An arginine on the target's N-terminal strand stands out at this site, a long, charged side chain following a methionine and two valines. The target is the beta-xylosidase C-terminal Concanavalin A-like domain-containing protein of Frigoribacterium sp. RIT-PI-h, possibly a single domain of it, and the binder is a 123-residue nanobody. All structures here are modeled, and every effect on binding is a prediction rather than a measurement.

Target sequence: MVVRLPRVPFPVTLSYAGPDTWTITEHLGEQHIGHGQLTHTYGAFAITTTGGGTTQYDYSWQAALVDHLPRR

Starting nanobody: QVQLQESGGGLVQAGSSLRLACAATGSISKLDNMGWYRQAPGKQRGMVAIIFYNGGIRYADSVKGRFTISRDNAKNTVYLQMNSLKPEDTATYYCHALVESVGDGEVIIDEYWGQGTQVTVSS

Folding the sequences together gives this model.
């Protein structure tokens, strides 16, 4: 699923990575930047970075992405 | 386009209450969340309270137990009941919304801010 976020000039993709789990990828032309994984449990969303730490917890995946991704 | 209009700010004494309102109008596809942020001079804008379309609510630790956010979905309006106000609560309060739409096979998330309403709490 392709998502356009406020103040993020490049498109972001949520790719299926398993039950209730999506990989977050930012597409800078031909380059791709991984931003970790989005998970959904019990009506809540969290983002886990490639370093293994969970960076936020929100009631919507939209708010989670807006808060997690760097603003340019 | 979506417009956010705040009301209810003012000058009050410590211990007083105020109720802020923010109405969303315009071309509203899907409101994901609405909420309040505040900014005092010389400080970064910070989250105060957020209410999500599904009923989830978040508060900043500094306002828990004193502030209550609520929403009238029929009016696309969010309210902030502020009780036991302290001088530290003095700030410009901004309404904020995330709106979702679908265009050209993509999900588009837009961010809107109100103009702000001043809350001043004197000792």
């Amino acid at each position: 699923m392709v998502v356009r976020l406020p103040r993020v000039p490049f498109p972001v993709t949520l790719s299926y990575a398993g039950p209730d789990t999506w990989t977050i990828t930012e597409h800078l032309g031909e380059q791709h930047i991984g931003h970790g994984q989005l998970t959904h449990t019990y009506g809540a969303f969290a983002i886990t970075t490639t370093g293994g730490g969970t960076t936020q917890y929100d009631y919507s995946w939209q708010a989670a992405l807006v808060d997690h991704l760097p603003r340019r | 386009q979506v417009q956010l209009q705040e009301s209810g700010g003012g000058l009050v004494q410590a211990g007083s209450s105020l109720r802020l309102a923010c109405a969303a109008t315009g071309s509203i596809s899907k409101l994901d969340n609405m909420g309040w942020y505040r900014q005092a001079p010389g400080k970064q804008r910070g989250m105060v309270a957020i209410i999500f379309y599904n009923g989830g609510i978040r508060y900043a630790d500094s306002v828990k137990g004193r502030f209550t956010i609520s929403r009238d979905n029929a009016k696309n309006t969010v309210y902030l009941q502020m009780n036991s106000l302290k001088p530290e609560d003095t700030a410009t309060y901004y309404c904020h919304a995330l709106v979702e739409s679908v265009g050209d096979g993509e999900v588009i998330i837009d961010e809107y801010w109100g103009q702000g309403t001043q809350v001043t709490v004197s000792s």

Numbering runs sequentially along each chain, not by an antibody scheme. In the starting model, CDR3 pairs with the target's M1–R4 strand and extends to P6 and R7. CDR2 lies against target Y57–S60, and all three CDRs reach the helical stretch containing Q62, A63 and V66. Each step makes substitutions in the template, the best design up to that point.

## Step 1: E111D

The predicted affinity of the E111D variant comes out far behind the template's, and it is not kept. Binder E111 packs on target P6 and forms a salt bridge with R7, whereas the variant has no reliable bound model. Aspartate keeps the charge but is one methylene shorter, so reach probably matters here.

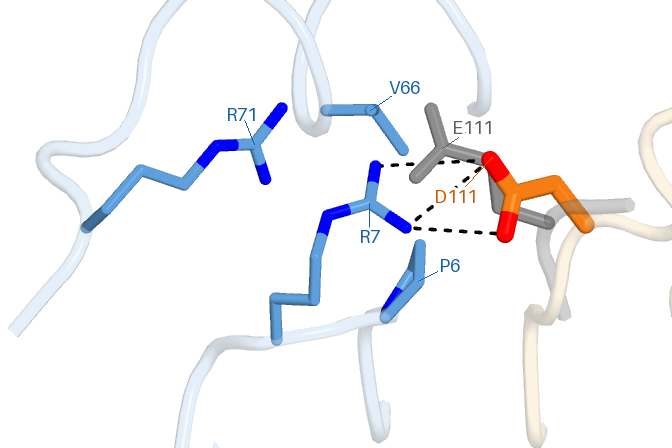
E111D near target P6, R7, V66 and R71, with the old side chain gray, the new one orange and target residues blue. Here and below, any dashes link polar atoms that lie close in one sampled model; the text follows the consensus of the predictions, so the two can differ.

## Step 2: D32N+I57Y+I108K

Introduced into the binder, D32N+I57Y+I108K lowers predicted affinity and is dropped. Binder N32 still hydrogen-bonds to target S60 but leaves Q62, and position 57 loses its marginal contact with target Y59. Binder K108 still packs on target R4, now placing like charges together. Other CDR2 and CDR3 contacts also lapse, and no single cause can be assigned.

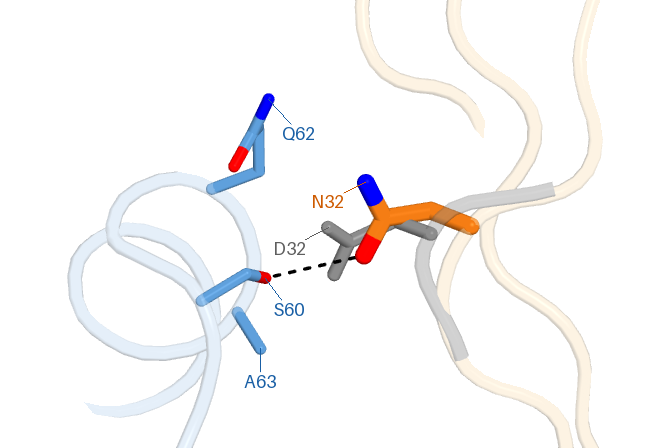
D32N beside target S60, Q62 and A63.

## Step 3: F52Y+G56R+I109V

F52Y+G56R+I109V is expected to leave the complex about as strong, so the template stands. Binder Y52 keeps target Y59 but loses S60 and A63. The smaller V109 keeps its backbone bond to target R4 but gives up V3 and W61. Binder R56 adds a salt bridge to target D58, which may offset the lost packing.

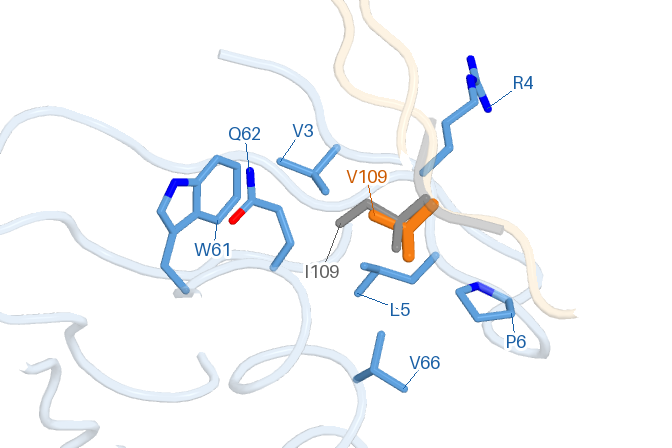
I109V among target V3–P6, W61, Q62 and V66.

## Step 4: L31I

Set against the template, L31I comes out ahead in predicted affinity and is carried forward. Neither side chain makes steady contact with the target, and binder R58 loses its hydrogen bond to the target Y57 backbone. The contacts do not explain the gain; an effect on CDR1 shape is one possibility.

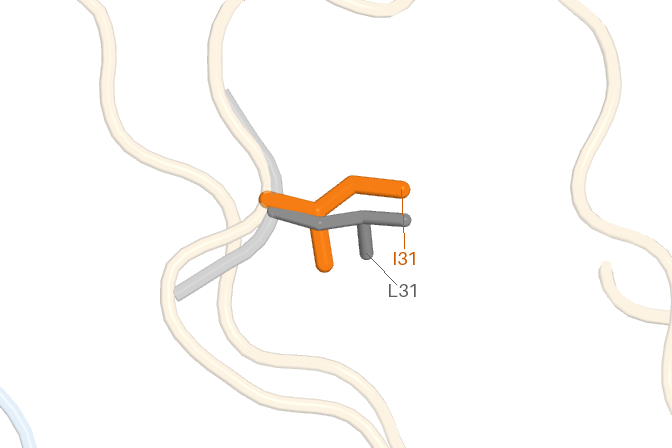
L31I, with no target residue close enough to show.

## Step 5: G56R+R58K

G56R+R58K improves predicted affinity, and both substitutions join the template. Where glycine only grazed target Y59, binder R56 packs on the ring and hydrogen-bonds to the target Y42 backbone. Binder K58 keeps the D58 salt bridge and Y59 packing, and restores the bond to the target Y57 backbone. Long basic side chains appear to suit this acidic and aromatic patch, though the credit cannot be divided.

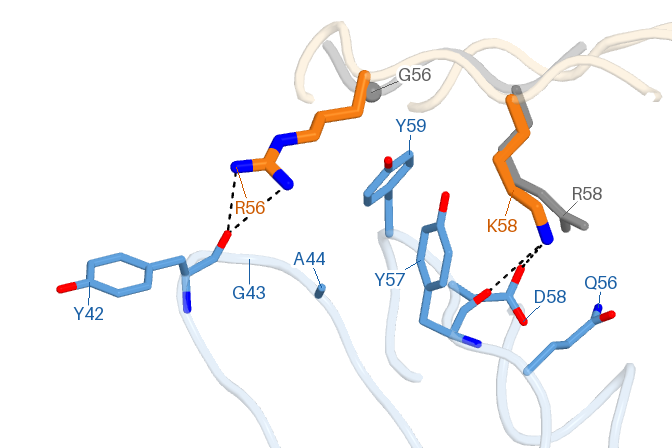
G56R and R58K against target Y42–A44 and Q56–Y59.

## Step 6: Y53S+V102Y+G103S

Y53S+V102Y+G103S is expected to leave binding essentially unchanged and is not adopted. None of these positions holds a steady target contact before or after. Binder V107 loses its packing on target W61, with no evident net cost.

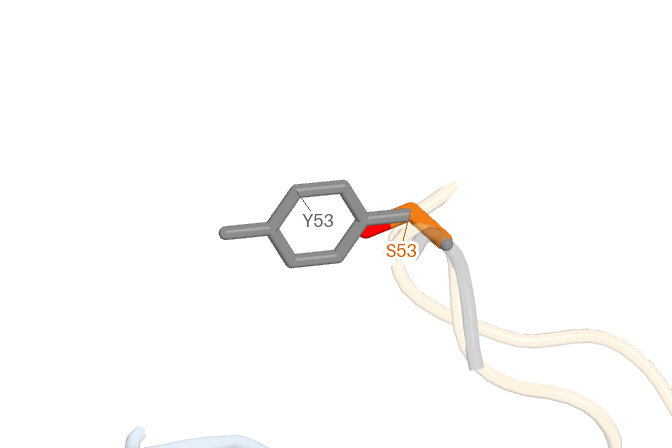
Y53S, with no target residue within drawing range.

## Step 7: D104G

The D104G variant comes out even in predicted affinity, and the template is retained. Position 104 makes no steady target contact in either form, so its charge seems dispensable. Binder E106 gains packing on target R4 without a discernible benefit.

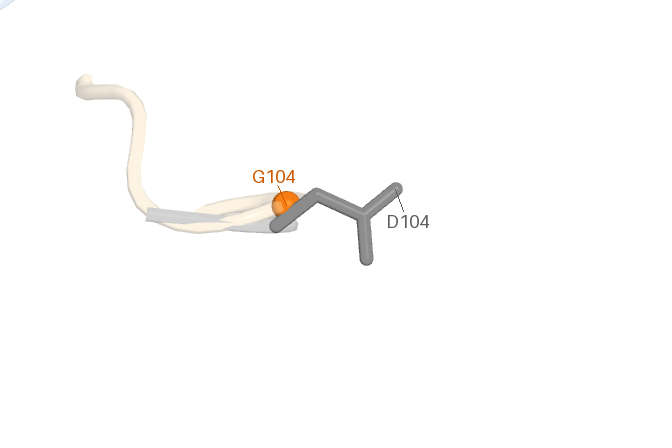
D104G, with no target residue nearby.

## Step 8: G105Y+V107Y+I109Y

G105Y+V107Y+I109Y severely compromises predicted affinity and is discarded. In the template, binder G105 skims target V2, while V107 and I109 hydrogen-bond backbone to backbone with the target strand and pack on the residues around it. The variant cannot be placed with confidence. Three large rings may crowd this pairing, but their effects are not separated.

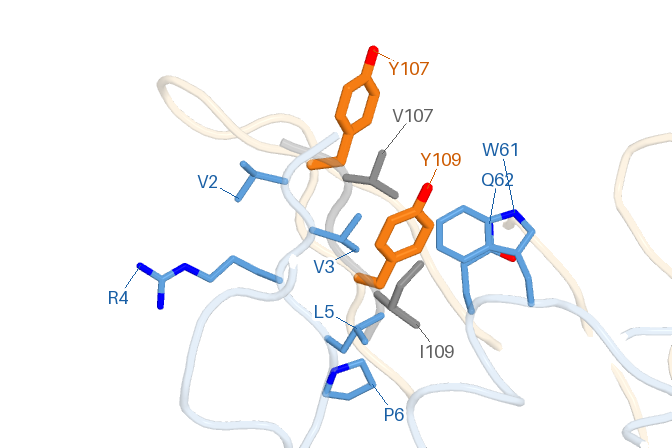
V107Y and I109Y along target V2–P6, W61 and Q62.

## Step 9: D32E+I57L

D32E+I57L is expected to weaken the complex and is not kept. Binder E32 retains the contacts with target S60 and Q62, and L57 remains marginal to target Y59. However, binder F52 leaves target A63, and R56 and K58 lose their hydrogen bonds to the target backbone. Either substitution could be displacing CDR2.

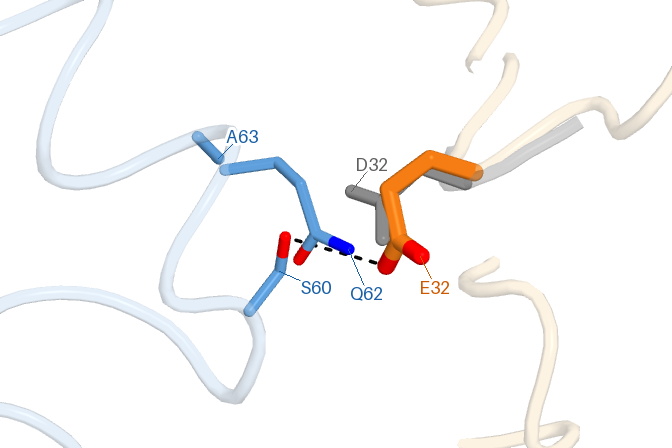
D32E beside target S60, Q62 and A63.

## Step 10: D32L+F52Y

The predicted affinity of D32L+F52Y falls behind the template's, and the pair is dropped. Binder L32 packs on target Q62 but cannot hydrogen-bond to S60, and Y52 also loses S60. Binder R56 trades target Y42 and Y59 for a salt bridge with D58, which apparently does not compensate.

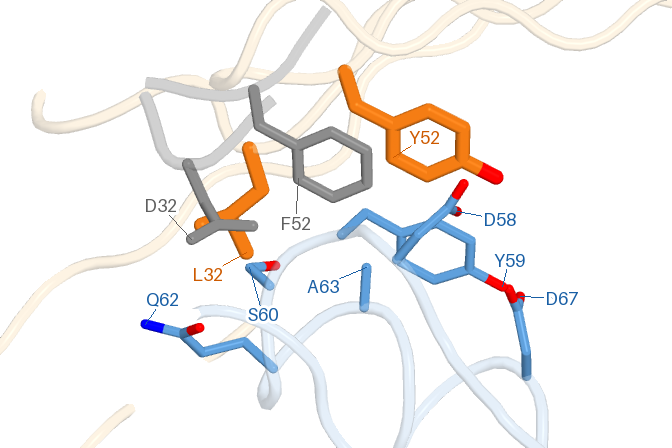
D32L and F52Y near target D58–S60, Q62, A63 and D67.

## Step 11: L98R+G105L+V107G

Introducing L98R+G105L+V107G sharply reduces predicted affinity, so the template stands. No dependable pose emerges. Arginine puts a charge where binder L98 packed on target Q62, A63 and V66, and glycine removes the side chain that covered target M1 and W61. Leucine at 105 also restricts a flexible position. Any of these could contribute.

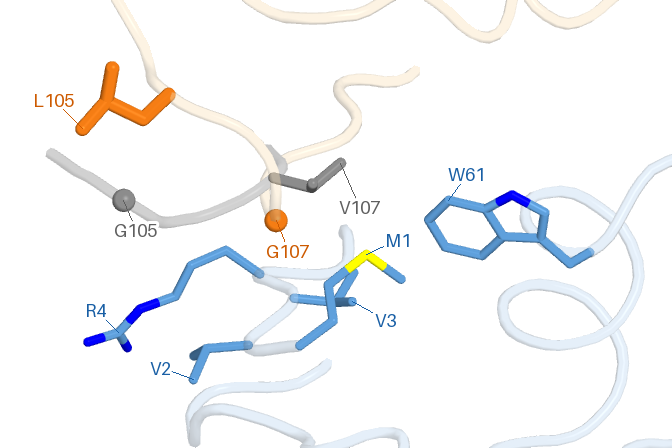
G105L and V107G, overlaid on the template's pose, near target M1–R4 and W61.

## Step 12: D32L

D32L alone is expected to weaken the complex greatly and is rejected. Packing on target Q62 survives, but the hydrogen bond to S60 does not. Binder F52 also leaves S60, and R56 again moves from target Y42 and Y59 to D58. This isolated change suggests that aspartate both engages the serine and helps seat CDR2.

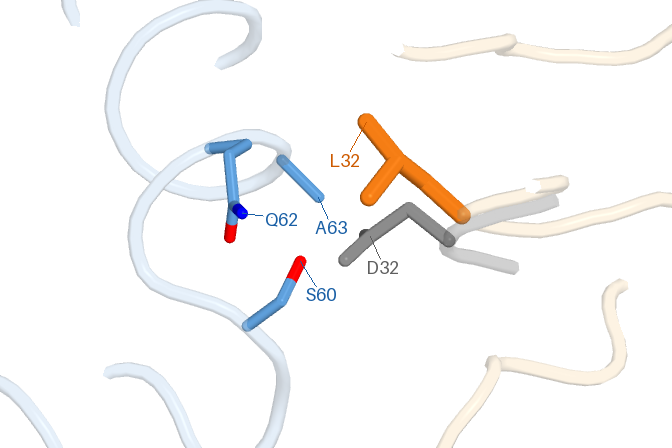
D32L beside target S60, Q62 and A63.

## Step 13: D32L+V107L

D32L+V107L comes out behind the template in predicted affinity and is not kept. Binder L32 again lacks the bond to target S60. Binder L107 preserves the strand pairing and W61 contact while exchanging target M1 for V3. The deficit is milder than for D32L alone, so leucine at 107 may partly compensate.

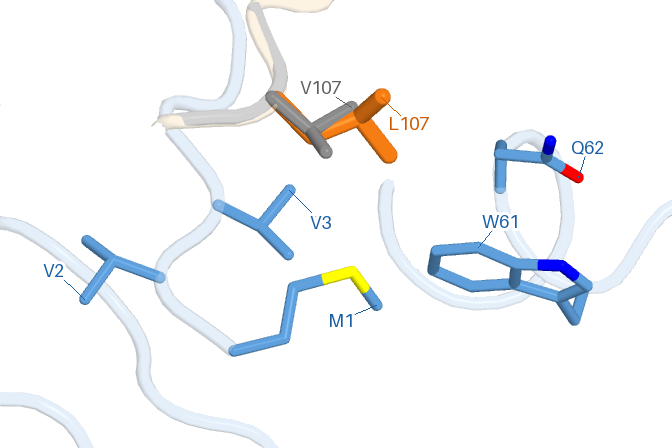
V107L among target M1–V3, W61 and Q62.

## Step 14: D32G+E106K

With D32G+E106K, predicted affinity is heavily compromised, and both are discarded. The model settles on no trustworthy pose. Glycine removes the side chain that bonded to target S60, and lysine replaces the salt bridge to target R4 with likely repulsion. Either could account for the loss.

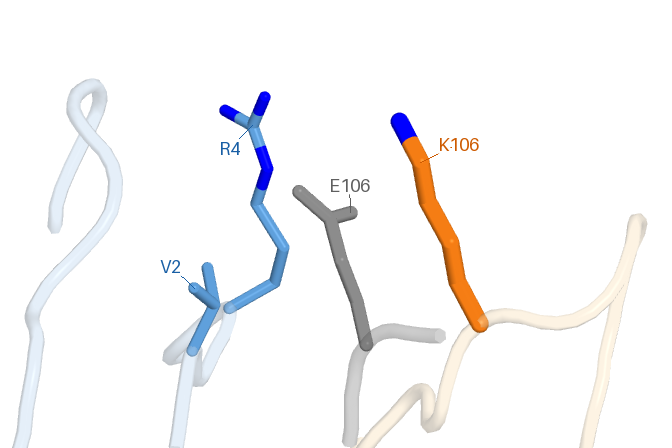
E106K, overlaid on the template's pose, beside target V2 and R4.

## Step 15: V99I

V99I is expected to leave the complex much as it is, and the template is unchanged. Although it lies between the contacting binder residues L98 and E100, position 99 has no steady target contact, and the added methyl group creates none.

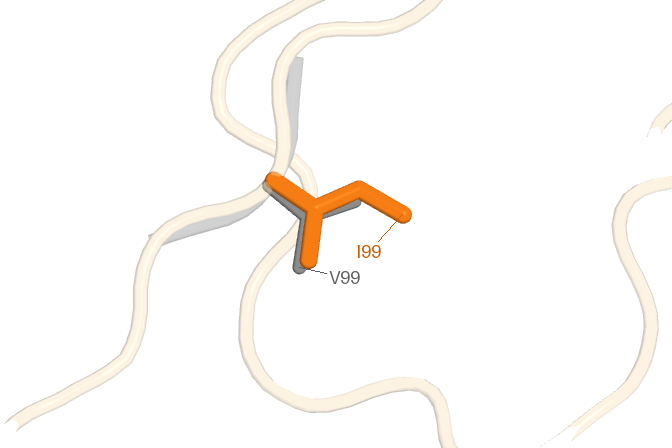
V99I, with no target residue close enough to show.

## Step 16: D32I+F52L+V107Y

The D32I+F52L+V107Y variant trails far behind in predicted affinity and is dropped. Binder I32 loses the bond to target S60, and L52 keeps only Y59. Binder Y107 maintains the strand pairing and packs on target M1, V3 and W61. The lost contacts point toward positions 32 and 52, without clearing the tyrosine.

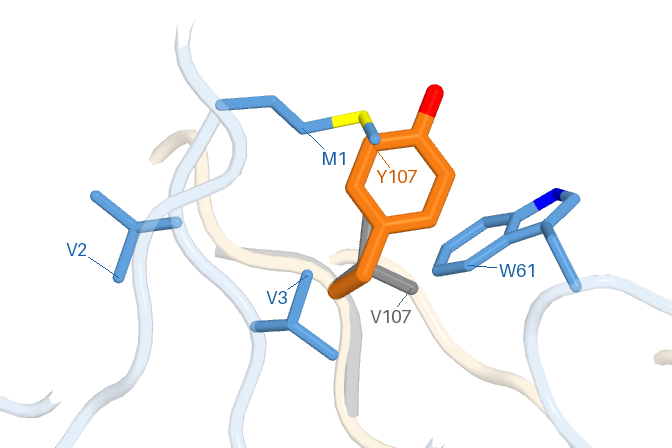
V107Y among target M1–V3 and W61.

## Step 17: G105I+I109T

G105I+I109T gives a much lower predicted affinity and is not adopted. No bound arrangement is well supported. Threonine puts a hydroxyl where binder I109 packed on target L5, P6 and Q62, although the similarly sized valine held its place in step 3. Polarity may be the cause, but so may the loss of G105, shared with steps 8 and 11.

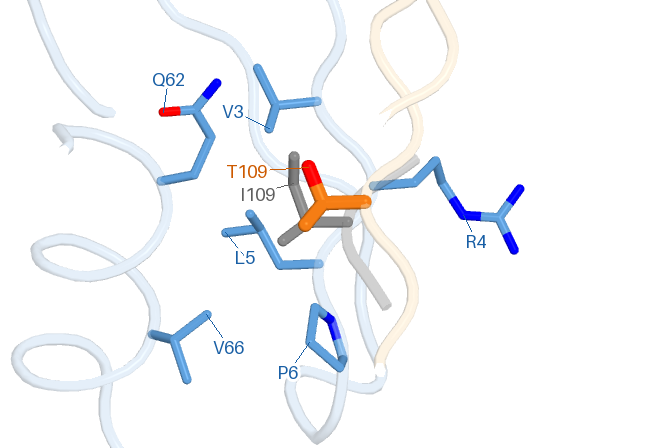
I109T among target V3–P6, Q62 and V66.

## Step 18: K30R+Y53S+G103S

K30R+Y53S+G103S is expected to strengthen the complex and becomes the template. Binder R30 just reaches target Q62, while neither serine makes steady contact. Binder R56 loses its bond to target Y42, and V107 leaves W61. Both serines appeared in the neutral step 6, which hints at K30R, but it is not isolated and the contacts explain little.

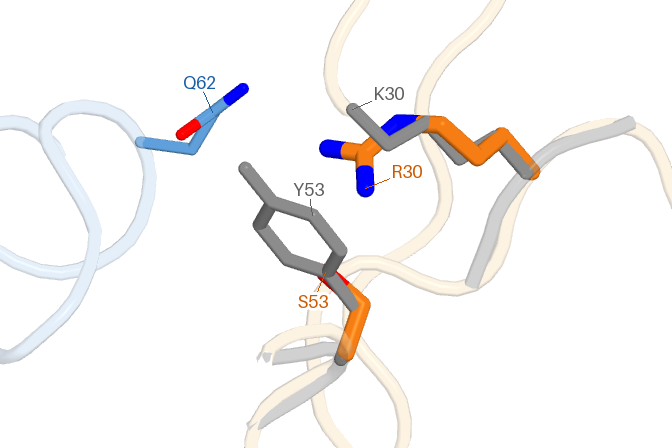
K30R and Y53S, with target Q62.

## Step 19: K58L

Against the template, K58L comes out far behind in predicted affinity and is rejected. Binder L58 packs on target D58 and Y59 but cannot form lysine's salt bridge, and binder R56 loses Y59. Both arginine and lysine pair with target D58 from this position, so positive charge is the likely requirement.

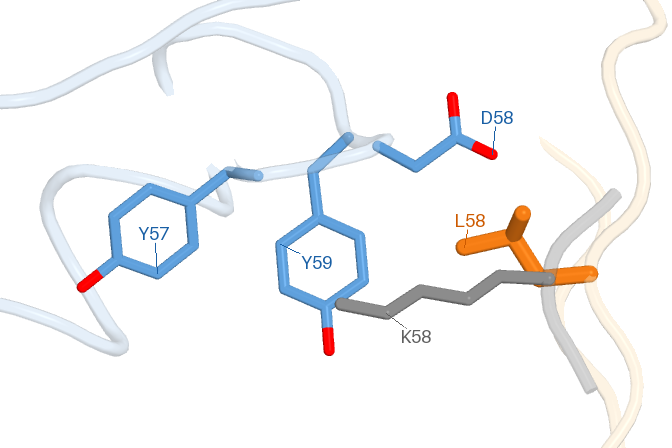
K58L against target Y57, D58 and Y59.

## What the predictions favor

The best design is that of step 18, carrying K30R+L31I+Y53S+G56R+R58K+G103S. Its modeled interface is confident, and its predicted affinity is far better than the start's.

Final nanobody: QVQLQESGGGLVQAGSSLRLACAATGSISRIDNMGWYRQAPGKQRGMVAIIFSNGRIKYADSVKGRFTISRDNAKNTVYLQMNSLKPEDTATYYCHALVESVSDGEVIIDEYWGQGTQVTVSS

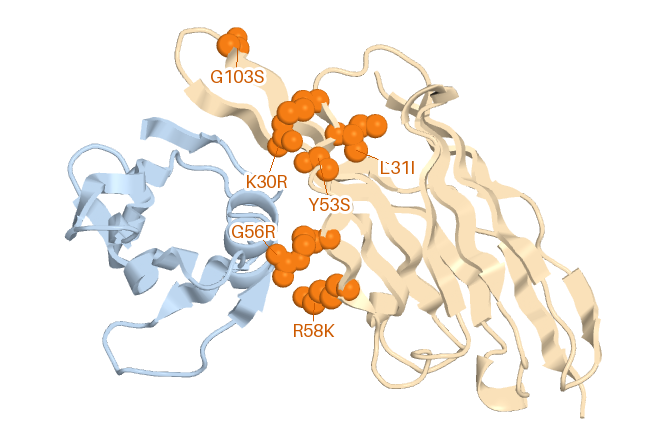
The final complex, with the target pale blue, the binder pale orange and side chains that differ from the start as orange spheres.

The predictions favor a CDR3 that pairs with the target's N-terminal strand through hydrophobic residues at 107 and 109, flanked by E106 and E111 facing target R4 and R7. Binder L98 and E100 cover the target helix at V66 and Q62. In CDR1, aspartate at 32 suits target S60 and Q62, and every variant replacing it is predicted to bind less well. In CDR2, F52 spans target Y59, S60 and A63, arginine at 56 lies on Y59, and a basic residue at 58 meets target D58. Isoleucine at 31 is favored despite making no steady contact, while 99 and 104 tolerate the changes tried.

The clearest things to avoid are a shorter acid at 111 and leucine at 32 or 58. On evidence from combined substitutions only, the predictions also discourage replacing G105, reversing the charge at 106, and placing a polar or bulky side chain at 109.